# Fitting a minibinder to a TerB family protein

The binder covers a largely helical patch on a TerB family tellurite resistance protein from Bacteroidota. Tyrosines and isoleucines form its hydrophobic middle, bordered by polar side chains and the target's N-terminus.

Target sequence: MNTAYQDLYTGLGYLFYSVAASDGRIPKAETGRLKELIERHWLPYENSRDEFGTDAAYYIDIIFDYAVDQELPAEDAYSNFLEVHAEHKALFDDDLKRLVERTASGIAEAMAGVNKSERAVLNRLHRFLRQ

Starting binder, 63 residues: MTKEEREARIQEAAAMLDEMLKEIREFSETHPMSSPANAERLEQMKADFIPVWEEHQALMAMQ

Co-folded model of the target and the binder:
């Protein structure tokens, strides 16, 4: 795996954290379930695309947990994702964008339904990825 | 640190991260996480990943 994909997975961990933390801190009891959601979406994807390297799902999970442990503000984590995207724009093909949006939506729904803060982040992400 | 030395250390850290992820995947696929001992070992493997990842991030930020 080259460093570009490692950077990508770092950015995605931050992005998914930013959705989950959009209106406050994530309850510790929720993190296991959120990581299972990430794995459900990303293990099948990486198994069909060997060029992504070893295990996107586990890399993303580790960075998600790191952000939880650091108690990053959601806006800072979202900004970290934007920096990764800017550096690796070519990796974001239509399949990846759809998977990213599906995962982000799933996380928002798992947080006891999609609230206004989570909806705002999802809309911002949707507009960002379409440009 | 020289540009050449920094690049070599970036590649070394990246290779370590790849190897650690392979070990995490192989362990996850061959051991049931319903066992508390297996779950604990997996968490330790993930925790060992973080210092290497932090070094990699710090080296990248020097650019």
């Amino acid at each position: 795996m080259n460093t570009a994909y490692q950077d990508l997975y770092t950015g995605l961990g931050y992005l998914f954290y930013s959705v989950a933390a959009s209106d406050g801190r994530i309850p510790k009891a929720e993190t296991g379930r959120l990581k299972e959601l990430i794995e459900r979406h990303w293990l099948p994807y990486e198994n069909s695309r060997d060029e992504f390297g070893t295990d996107a799902a586990y890399y993303i999970d580790i960075i998600f947990d790191y952000a939880v442990d650091q108690e990053l503000p959601a806006e800072d984590a979202y900004s970290n994702f934007l920096e990764v995207h800017a550096e690796h724009k070519a990796l974001f093909d239509d399949d990846l964008k759809r998977l990213v949006e599906r995962t982000a939506s799933g996380i928002a729904e798992a947080m006891a339904g999609v609230n206004k803060s989570e909806r705002a982040v999802l809309n911002r992400l949707h507009r960002f990825l379409r440009q | 640190m020289t540009k050449e030395e920094r690049e070599a250390r970036i590649q070394e850290a990246a290779a370590m991260l790849d190897e650690m992820l392979k070990e995490i995947r192989e362990f996850s696929e061959t051991h049931p996480m319903s066992s508390p001992a297996n779950a604990e070992r997996l968490e330790q493997m993930k925790a060992d990943f973080i210092p290497v990842w932090e070094e990699h991030q710090a080296l990248m930020a020097m650019q």

Every verdict on binding here comes from a prediction, and the structures too are computed rather than measured.

The binder's first helix sets Leu21 against target Tyr58 and Tyr59, while its second presents Phe49, Ile50 and Trp53. Each mutant is built on the running best and compared with it, and only improvements carry forward.

## p.Ile10Arg, p.Asp18Glu and p.Leu21Phe

From what the model says, these first-helix substitutions likely diminish binding greatly. Beforehand, Ile10 grazes target Thr3, Asp18 hydrogen-bonds to target Met1 and Gln6, and Leu21 rests against the tyrosines. The mutant cannot be placed reliably, so crowding by phenylalanine is only one possible cause.

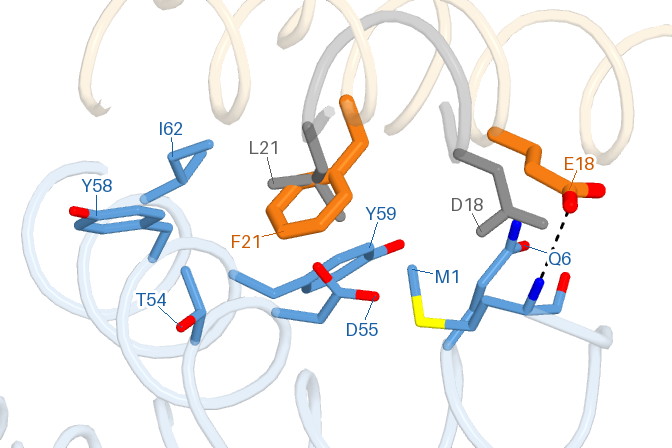
Substitutions p.Leu21Phe and p.Asp18Glu near target Met1, Gln6, Tyr58 and Tyr59, with old side chains gray, new ones orange and target residues blue. In every panel, a dashed line is a polar contact in that particular model; the text follows the consensus of the predictions, so the two can differ.

## p.Ala14Thr, p.Lys22Leu and p.Trp53Lys

If these substitutions are applied, predicted binding drops sharply, leaving no dependable complex. Trp53 normally hydrogen-bonds to target Thr10 and nestles among Tyr59, Ile63 and Tyr66, probably a poor setting for a charged lysine. Lys22 has no lasting contact, but Ala14 has a backbone hydrogen bond to target Gln6, so the blame may be shared.

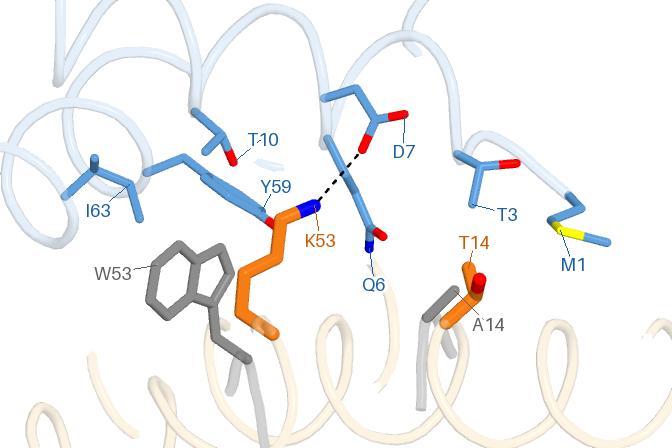
Substitutions p.Trp53Lys and p.Ala14Thr with target Gln6, Thr10, Tyr59 and Ile63.

## p.Phe49Leu

The p.Phe49Leu variant probably binds less strongly in the model. Phenylalanine spans target Tyr59 and Ile62, whereas leucine reaches only Ile62. Hydrophobicity alone seems insufficient without the ring's reach.

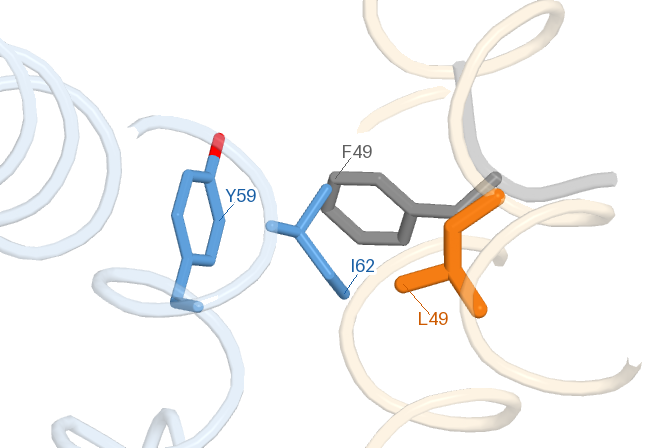
Substitution p.Phe49Leu beside target Tyr59 and Ile62.

## p.Ile50Val, p.His56Asn and p.Met60Val

The binder with these second-helix substitutions is predicted to roughly match the running best, and they are not kept. Val50 retains target Tyr66 but lets go of Ile62. Positions 56 and 60 lose their faint contacts near the target's N-terminus, apparently at little cost.

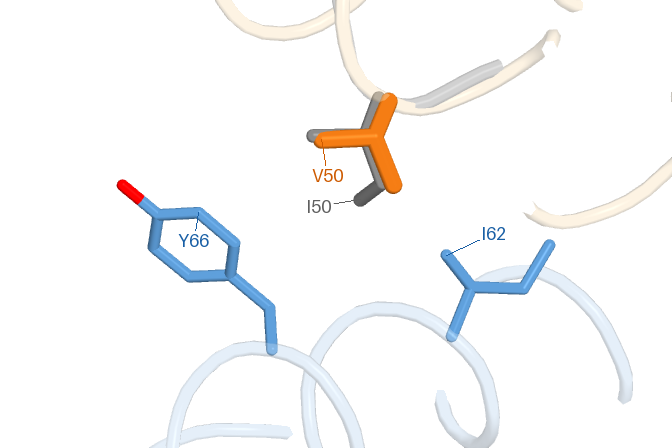
Substitution p.Ile50Val beside target Ile62 and Tyr66.

## p.Ile24Val and p.Ile50Met

According to the model, this pair likely diminishes binding. Position 24 still meets target Tyr58, while Met50 keeps target Tyr66 and loses Ile62. Valine loses that same contact in a mutant that holds level, so the contacts do not explain the decline.

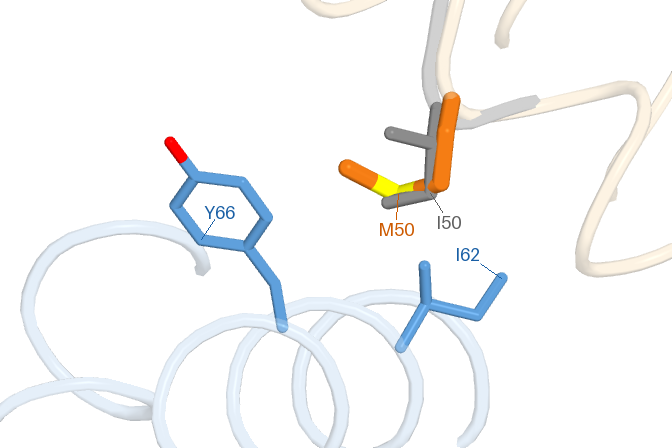
Substitution p.Ile50Met beside target Ile62 and Tyr66.

## p.Arg25Val

With p.Arg25Val in the first helix, binding is expected to go up. Valine gives up a salt bridge to target Asp55 yet stays against Asp55 and Tyr58. Farther along the helix, Gln11 gains a hydrogen bond to the target's Met1 backbone, and Ala14 meets target Thr3. A small repositioning may outweigh the lost charge pair. This mutant becomes the running best.

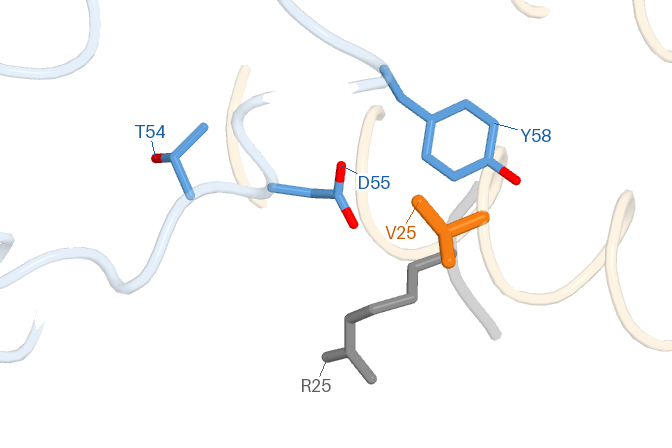
Substitution p.Arg25Val with target Thr54, Asp55 and Tyr58.

## p.Trp53Leu

The p.Trp53Leu variant is predicted to bind far less strongly, and no reliable arrangement emerges. In the running best, tryptophan touches target Thr10, Tyr14, Tyr59, Ile63 and Tyr66. Leucine offers neither the broad ring nor the hydrogen bond to Thr10, which suggests that Trp53 anchors the interface.

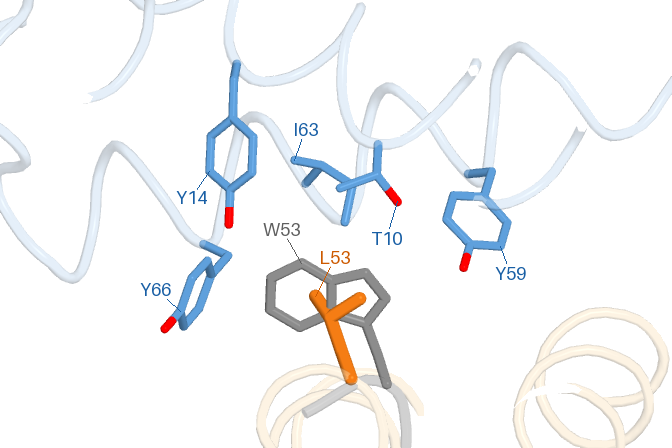
Substitution p.Trp53Leu among target Thr10, Tyr14, Tyr59, Ile63 and Tyr66.

## p.Glu54Phe

The binder with p.Glu54Phe underperforms the running best in the prediction. The second-helix glutamate only brushes target Tyr66, and phenylalanine settles against it. However, the first helix loses Gln11's hydrogen bond and the contacts of Ala14 and Val25 with target Thr3 and Asp55. A local gain appears to cost a better fit elsewhere.

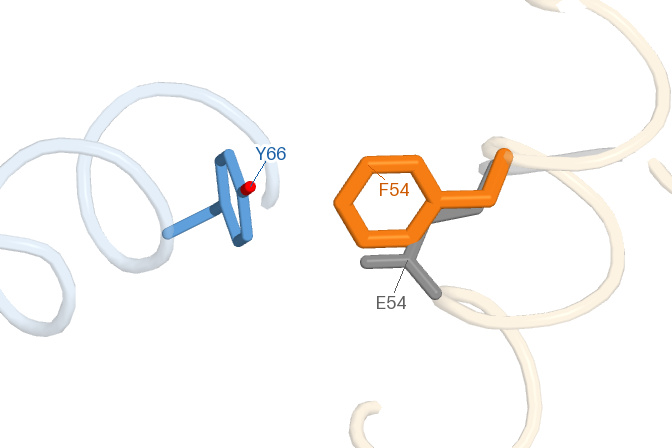
Substitution p.Glu54Phe beside target Tyr66.

## p.Ala14His and p.Lys22Phe

From what the model says, this pair likely weakens binding severely. Ala14 sits against target Thr3 and Phe52, while Lys22 only skims that phenylalanine. Histidine may be too large for alanine's space, but without a trustworthy structure or separate mutants the cause stays open.

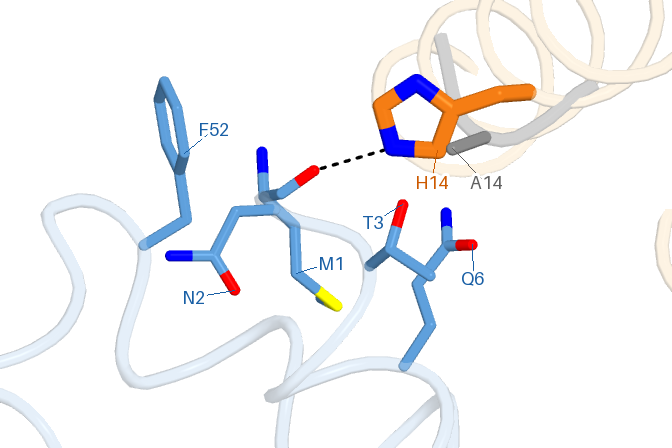
Substitution p.Ala14His near target Thr3, Gln6 and Phe52.

## p.Ala14Trp, p.Ala15Ile and p.Ser28Trp

If these go into the first helix, computed binding falls steeply, with no convincing placement on the target. Ala15 and Ser28 previously graze target Phe52 and Tyr58, respectively. Every substitution adds bulk, and crowding at the closely fitted position 14 is again plausible.

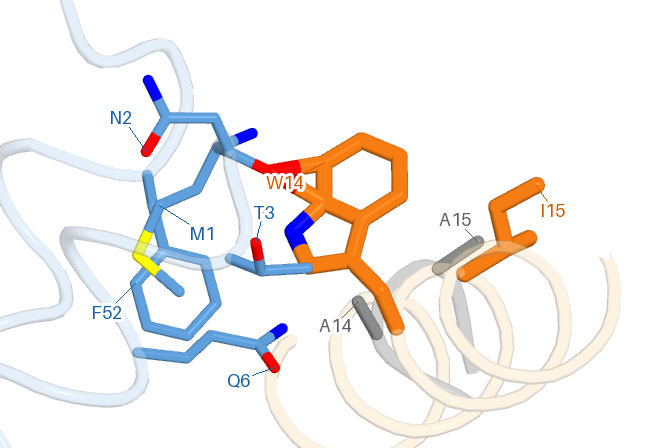
Substitutions p.Ala14Trp and p.Ala15Ile near target Thr3, Gln6 and Phe52.

## p.Asp18Gly and p.Phe49Ile

This variant probably binds much less strongly, and the model cannot settle on a complex. Glycine removes a side chain lying against target Phe52 and may loosen the first helix. Isoleucine replaces the ring spanning target Tyr59 and Ile62. Either could do the damage.

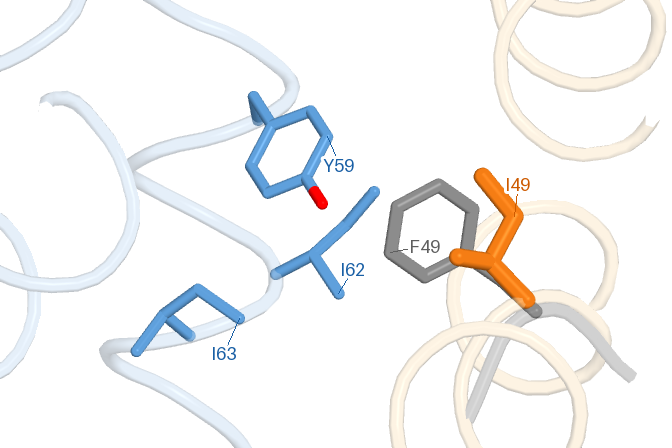
Substitution p.Phe49Ile with target Tyr59, Ile62 and Ile63.

## p.Gln11Lys, p.Ala14Thr and p.Leu21Met

The binder with this trio is expected to underperform the running best. Lys11 loses glutamine's hold on target Met1. Thr14 trades snug contact with target Thr3 and Phe52 for a hydrogen bond to Thr3, while Met21 keeps leucine's partners. The losses near the target's N-terminus may be responsible, though none is isolated.

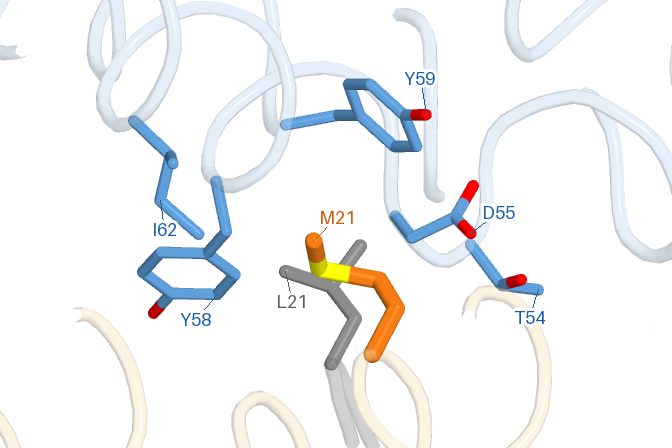
Substitution p.Leu21Met against target Asp55, Tyr58 and Tyr59.

## p.Ala14Ser and p.Asp18Asn

By the model's account, this pair likely enhances binding. Ser14 keeps the backbone hydrogen bond to target Gln6 and adds one through its hydroxyl. Position 18 leaves target Phe52, its new amide bonding to Gln6 and the Met1 backbone. Meanwhile, Gln11 releases target Met1, and Met60 meets target Thr3.

Compact, neutral polar groups seem to suit this edge, although neither substitution can claim the gain alone. Both join Val25 in the running best.

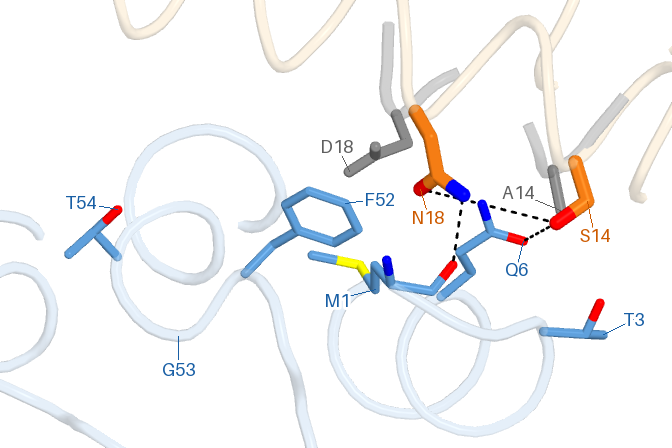
Substitutions p.Ala14Ser and p.Asp18Asn near target Met1, Thr3, Gln6 and Phe52.

## p.Asn18Leu, p.Ala39Met and p.Trp53Phe

If these substitutions are made, predicted binding goes down. Leu18 touches target Met1 and Phe52 but cannot form asparagine's hydrogen bonds. Phe53 stays against target Thr10, Ile63 and Tyr66, losing Tyr14, Tyr59 and the hydrogen bond to Thr10. Position 39 has no steady contact either way, making the other changes likelier causes.

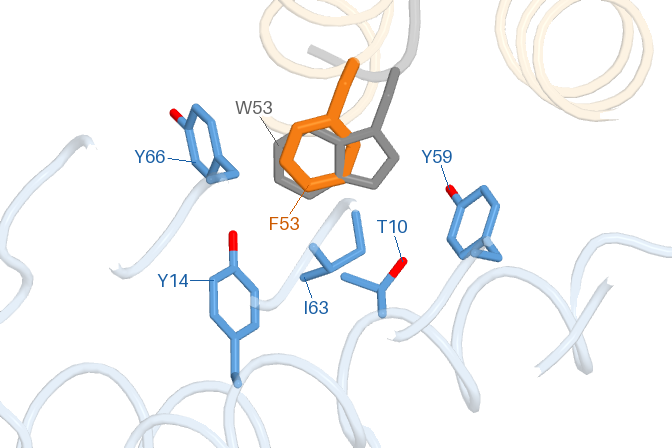
Substitution p.Trp53Phe among target Thr10, Tyr14, Tyr59, Ile63 and Tyr66.

## p.Val25Phe

The p.Val25Phe variant probably binds less strongly, as modelled. The ring keeps target Tyr58 but contacts Thr54 in place of Asp55. Both valine and arginine engage that aspartate, so losing it may matter.

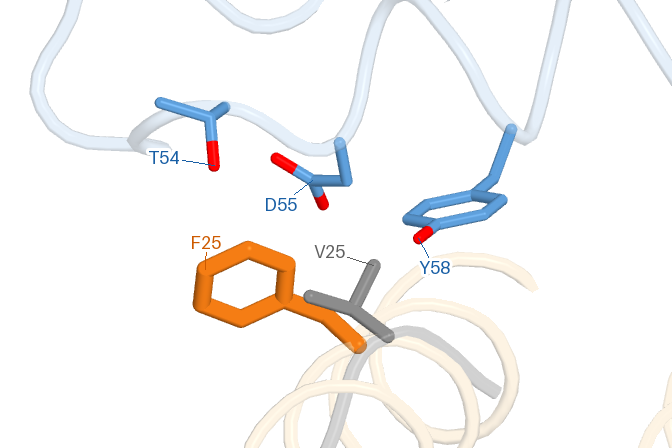
Substitution p.Val25Phe with target Thr54, Asp55 and Tyr58.

## p.Val25Arg, p.His56Phe and p.Met60Gln

The binder with these substitutions is predicted to outbind the running best, and all are kept. Arg25 restores the salt bridge to target Asp55 and lies along Thr54 and Tyr58. Phe56 rests against target Thr3 and Gln6, which histidine only brushes. Gln60 exchanges methionine's contact with target Thr3 for a hydrogen bond to Asp7.

Since valine beats arginine in the earlier single substitution, the gain may come from positions 56 and 60, but no mutant separates them.

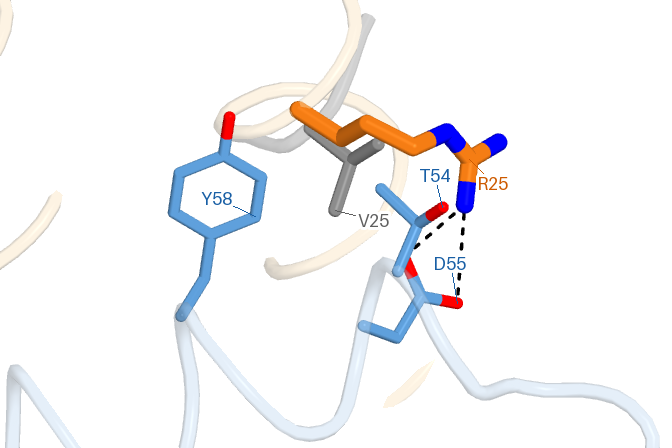
Substitution p.Val25Arg with target Thr54, Asp55 and Tyr58.

## The resulting design

This last mutant is the best overall, with a confidently modelled interface and far better predicted binding than the start. With Arg25 restored, its net changes are p.Ala14Ser, p.Asp18Asn, p.His56Phe and p.Met60Gln.

Final sequence: MTKEEREARIQEASAMLNEMLKEIREFSETHPMSSPANAERLEQMKADFIPVWEEFQALQAMQ

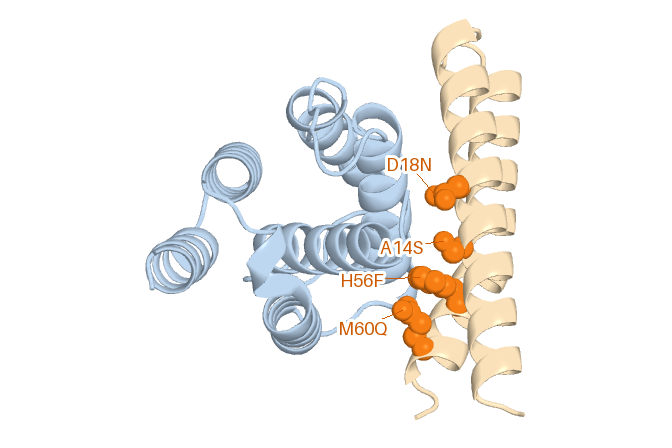
The final complex, with the target pale blue, the binder pale orange and side chains that differ from the start as orange spheres.

## What this target wants from a binder

The predictions favor an aromatic core on the binder's second helix: tryptophan at 53, to hydrogen-bond with target Thr10 amid the tyrosines, and phenylalanine at 49, to span target Tyr59 and Ile62. Leucine falls short at both. The binder's aliphatic Leu21, Ile24 and Ile50 surround this core, and valine appears tolerable at 50.

Near the target's N-terminus, they favor serine at binder position 14 paired with asparagine at 18, both bonding to target Gln6. Phe56 and Gln60 extend coverage to target Thr3 and Asp7, and are favored as a set with Arg25. Position 25 can take valine or arginine, each reaching target Asp55 and Tyr58.

The predictions argue against phenylalanine at binder positions 25 and 54. Anything larger than serine at 14, or any replacement for Leu21, also looks risky, although those warnings rest on mutants carrying several substitutions at once.